# Reading a minibinder interface through its mutations

Target, a Desulfotalea psychrophila protein annotated as related to a transcription regulator (possibly one domain of it): MLSHPYLATKEIRSYSQKDSQRDRKRWYQAKATLDKKKNNKQNQQFMQDTYLEATSAILKTMGHPIRLKVLYLLLEGECSTGELLAQLQTSHPNLSQHLNILRAQGLVTSKRDHTFIRNSITDKRIRKMLIDLRSFFQPEQTNSK

Starting minibinder, 72 residues: SLKAEIEEYLDQLKALIRMMQAAGVGEAEVAYLIRERKRARRIAENSDDEEDLQKAANSLLNGMQIGINTLE

Here is the predicted structure of the unmutated complex.
């Protein structure tokens, strides 16, 4: 069996074996491309800053009070859009716009449950970051770990 | 050519994104990479400026590294 751990799973129902083989070939091509570029000194500095632009985009998105409040509310559990609206001093259209921005950055996941849309933060790394960020301006907690 | 390199990078990044989506990993990374791939494609379609194209290529290479890191 080839060594790629995610391609061995059978949890993916809409992802055919032919699709998986094509993408695995491209994965090896991408790896080879990156290895070549790492041997060029100009590209070595580029690779050292791999996540800078992605991290910057996330921080910029969080830098709005309404969006940050939404994220903090979702730390307590998933919420419908109506439940979020009830906790915010804003209009439904404005909240919907902010939720769209949050979804586009991958900070919020939304699922339709019949007539309701359920919003959540599913990435545990994002949740941990938000917990730490919220505590930044608060008294030190006894068990800070 | 640089545009030809960009087309290869676009295809490679698309495959990495699909693998991440299929594996259910890197949701924030996926969102970022989809946006960056779209931006780079738009530049390649609308510009012949070498500086613009090089920046697009570098963005795609960076995105490919993020995809590889997430899948590993």
């Amino acid at each position: 069996m080839l060594s790629h751990p995610y391609l061995a799973t059978k949890e993916i129902r809409s992802y055919s074996q032919k699709d998986s083989q094509r993408d695995r070939k491209r994965w090896y091509q991408a790896k080879a491309t990156l290895d070549k570029k790492k041997n060029n000194k100009q590209n070595q500095q580029f690779m050292q800053d791999t996540y800078l632009e992605a991290t910057s985009a996330i921080l910029k998105t969080m830098g709005h009070p309404i969006r940050l409040k939404v994220l903090y509310l979702l730390l307590e559990g998933e919420c419908s859009t109506g439940e979020l609206l009830a906790q915010l001093q804003t209009s439904h259209p404005n909240l919907s716009q902010h939720l769209n921005i949050l979804r586009a950055q991958g900070l919020v996941t939304s699922k339709r449950d019949h007539t309701f849309i359920r919003n959540s933060i599913t990435d545990k790394r994002i949740r941990k970051m938000l917990i730490d960020l919220r505590s930044f301006f608060q008294p030190e907690q006894t068990n800070s770990k | 050519s640089l545009k030809a390199e960009i087309e290869e990078y676009l295809d490679q990044l698309k495959a990495l994104i699909r693998m991440m989506q299929a594996a259910g990993v890197g949701e924030a990374e996926v969102a970022y990479l989809i946006r960056e791939r779209k931006r780079a494609r738009r530049i390649a379609e609308n510009s012949d400026d070498e500086e613009d194209l090089q920046k697009a290529a570098n963005s795609l290479l960076n995105g490919m590294q993020i995809g590889i890191n997430t899948l590993e």

The site is mostly helical. The binder's helix 1 lies along target D23 to T33, helix 2 reaches target A54, Q105 and R125, and helix 3 covers target L34, F46, M47 and Y51. Each round mutates the parent, the best design so far. Every structure and binding outcome here is computed, not measured.

## Round 1: A28->V, Y32->M, S59->I

Binder A28 grazes target Q105, G106, D123 and I126, Y32 rests on target E53 and A54, and S59 skims target F46. How do these hydrophobic replacements fare?

Result: The variant ranks better and becomes the parent. V28 packs against target I58 and I126, and its backbone hydrogen-bonds to target D123. M32 moves onto target T50, I59 stays marginal, and binder R35 gains a hydrogen bond to target A104's backbone. Valine plausibly fills a hydrophobic gap, though no mutation is isolated.

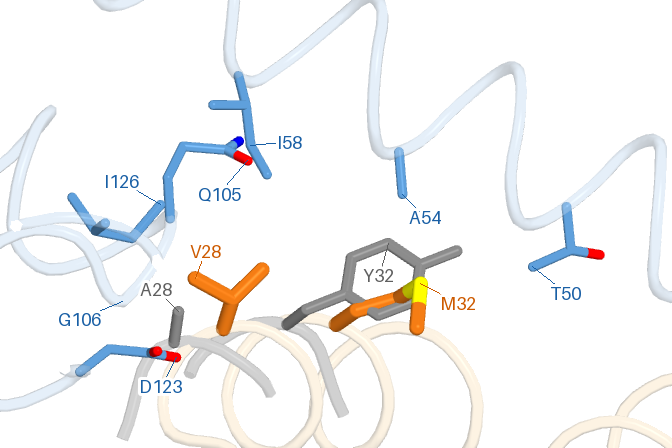
A28->V and Y32->M near target T50, A54, I58 and I126, with old side chains gray, new ones orange and target residues blue. Each close-up shows one of several predicted models, with close polar atoms joined by dashes; only those that persist from model to model count as bonds in the text.

## Round 2: E29->D, I66->V, I68->P

Binder E29 forms a salt bridge with target R125. In helix 3, I66 covers target M47, T50 and Y51, and I68 meets target W27 and L34. What do two shorter side chains and a proline do?

Result: The variant ranks far worse, with no reliable placement on the target. Proline disrupts helices, making it a suspect, but the shortenings may contribute.

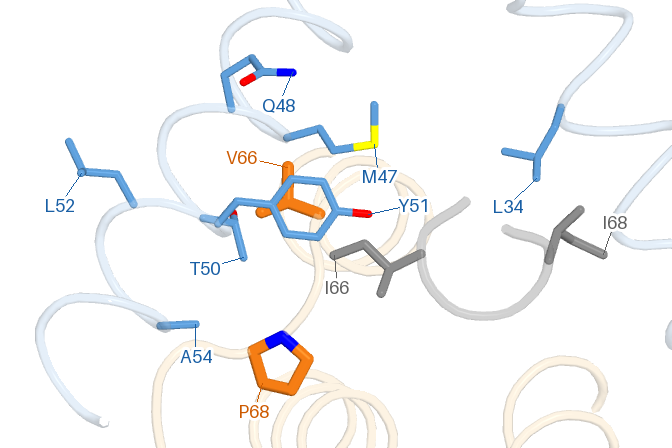
I66->V and I68->P laid onto the parent's pose, near target L34, M47, T50 and Y51.

## Round 3: R35->Q, L61->I, I66->L

Binder R35 bonds to target A104's backbone, L61 leans on target K37, and I66 spans target M47, T50 and Y51. What follows from glutamine and two isomer swaps?

Result: The calculation disfavors them. Q35 finds no stable partner, I61 retains target K37, and L66 keeps only target Y51. Lost reach at 35 or altered branching at 66 could be responsible.

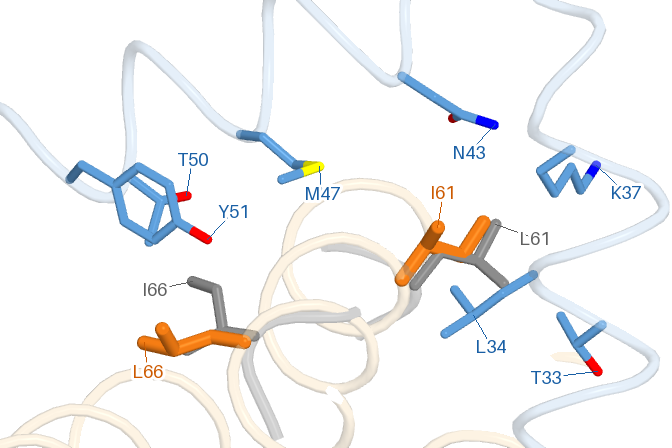
I66->L and L61->I beside target K37, M47, T50 and Y51.

## Round 4: A31->Q

Binder A31, in helix 2, touches target Q105. How does a longer, polar side chain fare?

Result: It comes out ahead in the prediction and joins the parent. Q31 packs against target A104 as well as Q105. Glutamine probably extends the contact while suiting this partly polar helix end.

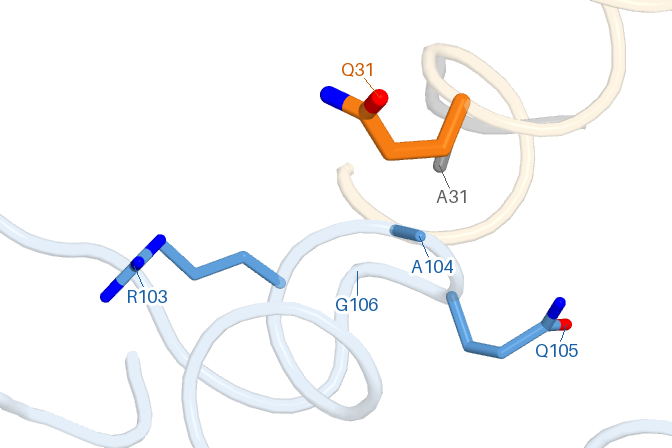
A31->Q beside target A104 and Q105.

## Round 5: G26->K, E27->K, L61->T

Binder G26, in a loop, brushes target D123 and R125. E27 hydrogen-bonds to target T122 but crowds the like-charged D123, and L61 rests on target K37. What happens with two lysines and a threonine?

Result: The combination ranks far worse. K26 and T61 make only glancing contact, K27 shifts to target T109, and binder V28 leaves target I58. Neither lysine forms a salt bridge with target D123, and losing glycine's flexibility or leucine's packing may be costly.

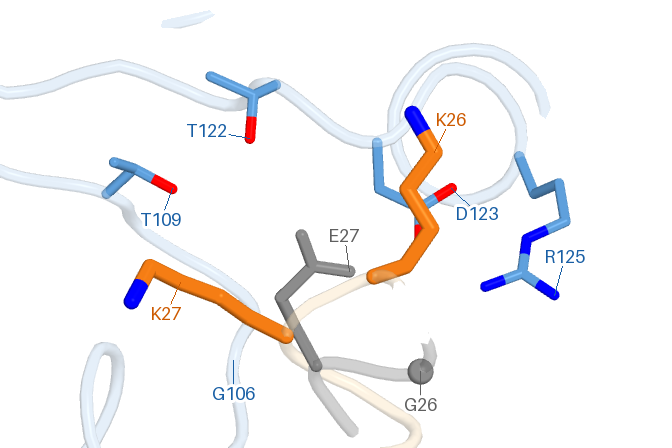
E27->K and G26->K near target T109, T122, D123 and R125.

## Round 6: D11->E

Binder D11, in helix 1, makes a salt bridge with target R26. Does a longer acid matter?

Result: The ranking is essentially unchanged, and the parent keeps D11. E11 preserves the bridge and adds packing on target R26, so either acid seems to serve.

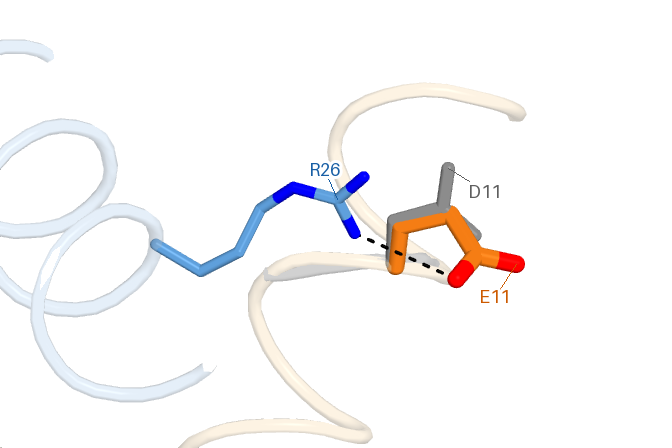
D11->E beside target R26.

## Round 7: Q31->I

Binder Q31 lies against target A104 and Q105. How does a branched hydrophobe compare?

Result: Isoleucine ranks worse. It retains only target Q105, although binder E29 and M32 gain contact with target Y51. Like alanine, it apparently lacks glutamine's reach.

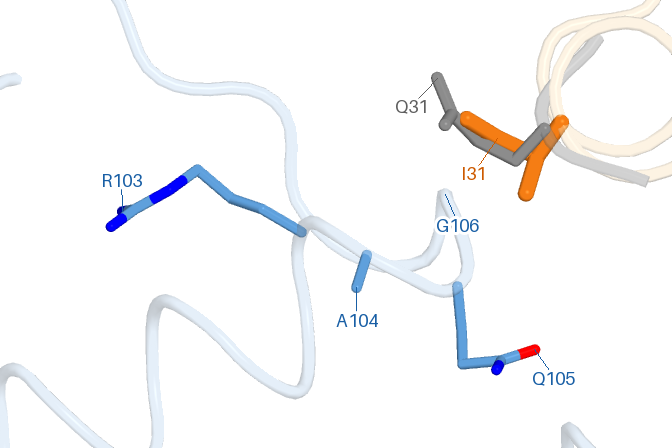
Q31->I beside target A104 and Q105.

## Round 8: E29->D

Binder E29 pairs with target R125, close to the acidic target D123. What does shortening it alone do?

Result: The variant comes out behind in the prediction. D29 keeps the salt bridge and escapes the nearby like charge, so the contacts do not explain the decline. Aspartate's lower helix propensity is one possibility.

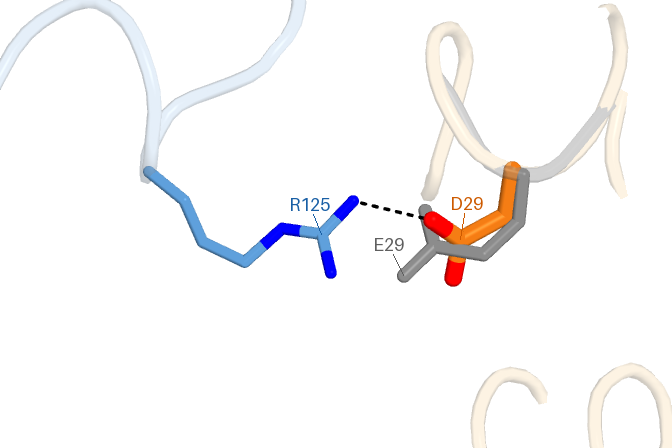
E29->D beside target R125.

## Round 9: R18->H, M19->Q, Q31->A

Binder R18 forms a salt bridge with target D23, M19 packs against target D23 and W27, and Q31 meets target A104 and Q105. What is the effect of replacing all three?

Result: The calculation strongly disfavors this variant. H18 has no lasting contact, Q19 bonds to target D23's backbone but leaves W27, and A31 loses target A104. Binder E72 also loses its salt bridge with target K31. Reverting position 31 undoes an earlier gain, and the helix 1 losses probably add to the cost.

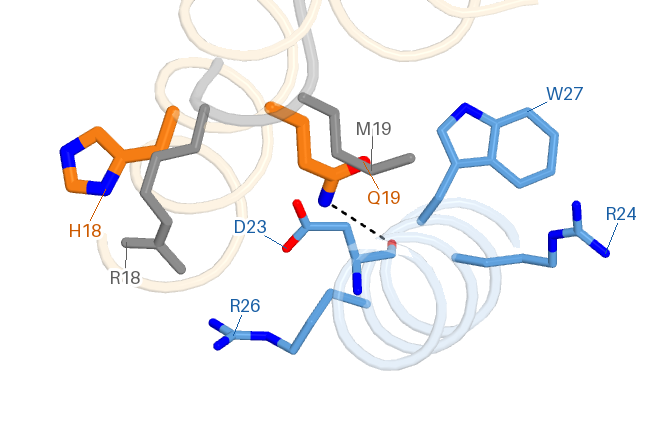
M19->Q and R18->H near target D23 and W27.

## Round 10: D11->E, R35->M

Binder D11 pairs with target R26, and R35 bonds to target A104's backbone. How does the longer acid fare alongside methionine?

Result: The pair ranks far worse. E11 touches target R26 without the salt bridge, and M35 holds no consistent contact. Since D11->E alone is neutral, suspicion falls on methionine, whose side chain cannot donate arginine's hydrogen bond.

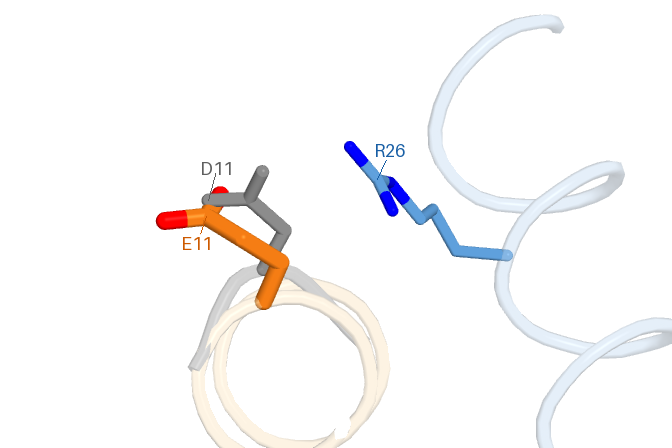
D11->E beside target R26.

## Round 11: Y9->L, E27->D, Q65->K

Binder Y9 rests on target T33, E27 contacts target T122 and D123, and Q65 lies across target L34 and M47. Where do these mutations leave the design?

Result: It comes out far behind in the prediction. L9 hardly reaches target T33, and K65 loses target M47. D27 hydrogen-bonds to target T122 and D123's backbone but remains near the like charge. Thinner packing may outweigh the added bond.

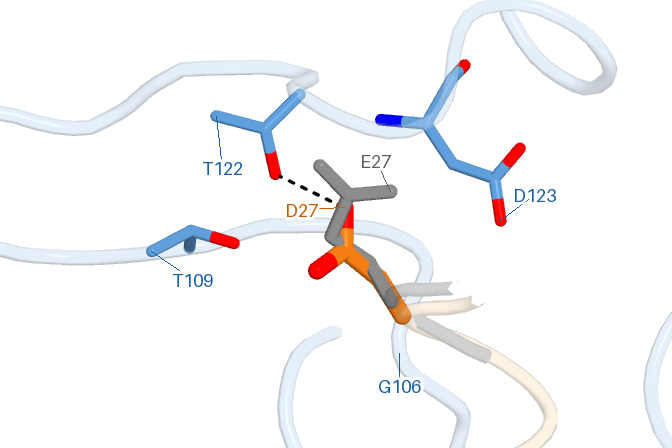
E27->D near target T122 and D123.

## Round 12: I59->Y

Binder I59, in helix 3, only skims target F46. What does an aromatic ring do here?

Result: Tyrosine is disfavored by the calculation. It does pack against target F46, but binder I66 loses target T50. The bulky ring may shift helix 3, trading one contact for another.

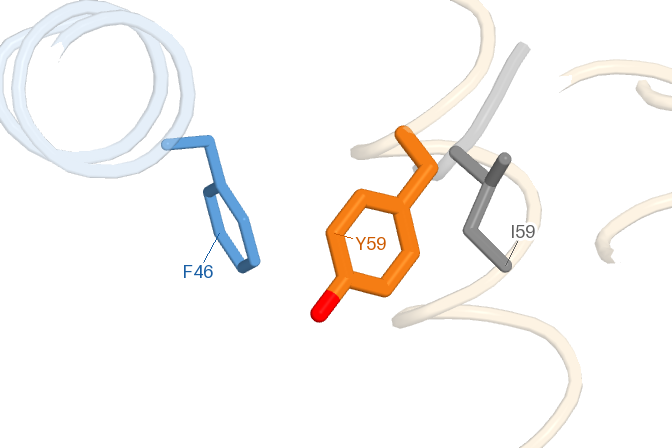
I59->Y beside target F46.

## Round 13: Y9->F, E27->G

Binder Y9 packs on target T33, while E27 bonds to target T122 beside the acidic D123. What comes of removing a hydroxyl and a whole side chain?

Result: The calculation favors the pair, which enters the parent. F9 keeps target T33, G27 merely brushes target G106 and D123, and binder E29 and M32 gain packing on target Y51. Removing charge repulsion without adding lysine's bulk may let helix 2 settle, but neither mutation is tested alone.

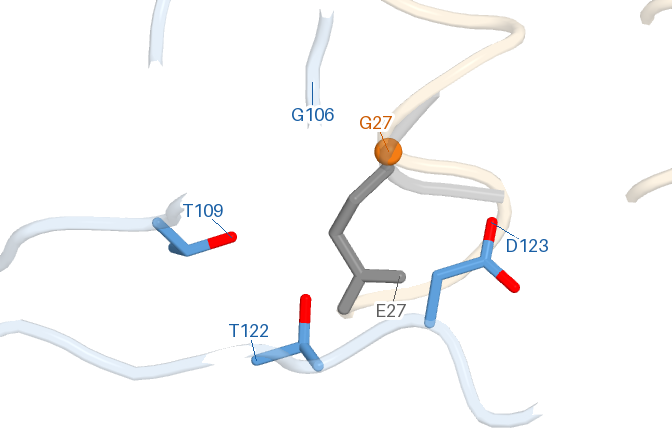
E27->G near target G106, T122 and D123.

## Round 14: N62->Y, M64->Q

Binder N62 touches target F46 and hydrogen-bonds to target T50 and M47's backbone. M64 covers target A30, T33 and L34. How do a ring and an amide fare in their places?

Result: The variant ranks far worse. Y62 keeps target F46 but loses the hydrogen bonds, and Q64 retains only target A30. Tyrosine probably cannot match asparagine's bonding geometry, and glutamine seems too polar for its patch.

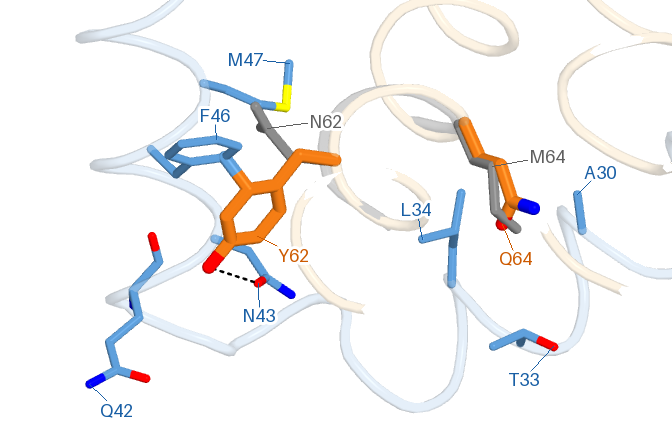
N62->Y and M64->Q near target A30, T33, L34, F46 and M47.

## Round 15: M64->I

Binder M64 stretches over target A30, T33 and L34. How does a different hydrophobe compare?

Result: Isoleucine comes out behind in the prediction. It keeps target A30 and L34 but loses T33, which now hydrogen-bonds to binder Q12. Methionine's length and flexibility appear to matter along with its hydrophobicity.

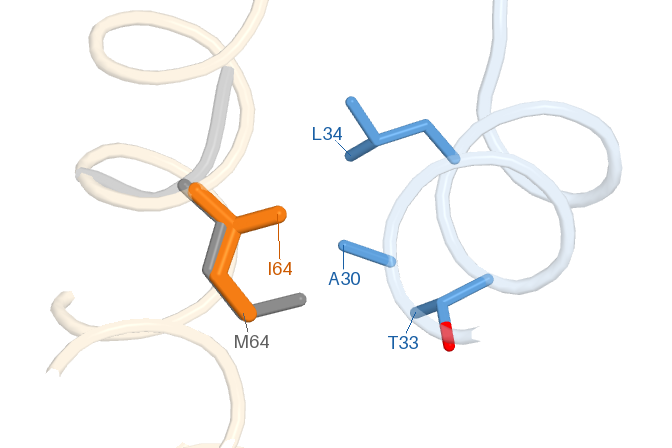
M64->I beside target A30, T33 and L34.

## Round 16: R18->H, I66->N

Binder R18 pairs with target D23 near the like-charged target R22, and I66 packs against target M47, T50 and Y51. What do histidine and asparagine do?

Result: The variant ranks far worse and has no dependable modelled position. Histidine is mostly uncharged and asparagine is polar, so a salt bridge and a hydrophobic anchor probably fail together.

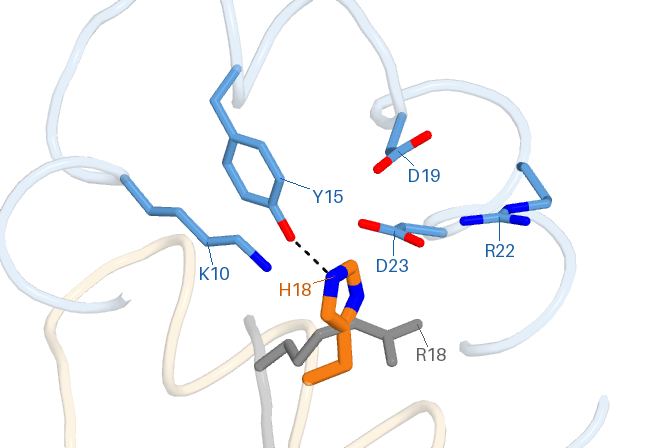
R18->H near target R22 and D23.

## What the target wants

The best design comes from round 13 and carries Y9->F, E27->G, A28->V, A31->Q, Y32->M and S59->I. It ranks far better than the start, with a confidently predicted interface.

Final sequence: SLKAEIEEFLDQLKALIRMMQAAGVGGVEVQMLIRERKRARRIAENSDDEEDLQKAANILLNGMQIGINTLE

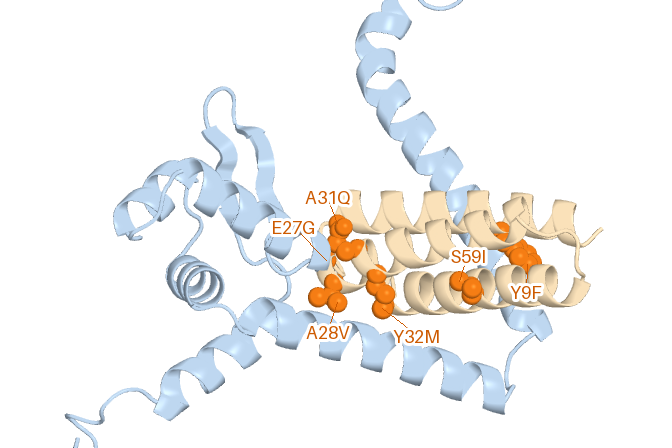
The final complex, with the target pale blue, the binder pale orange and side chains that differ from the start as orange spheres.

The predictions favor a hydrophobic center, with binder L16, M19 and I68 on target W27, M64 across target A30, T33 and L34, and I66 and M32 at target T50 and Y51. Binder V28 against target I58 and I126 and an aromatic at 9 against target T33 extend that packing.

Around it, they favor polar side chains of suitable reach: either acid at binder 11 for target R26, R18 for target D23, E29 for target R125, Q31 and R35 for target A104, Q65 along target L34 and M47, and compact N62 for target T50 and M47's backbone. The best design also has no side chain at 27, beside target D123.

Single mutations argue against aspartate at binder 29, isoleucine at 31 or 64, and tyrosine at 59. Combined mutations suggest, less firmly, avoiding proline in helix 3, polar residues at 19, 64 or 66, and loss of the arginines at 18 and 35.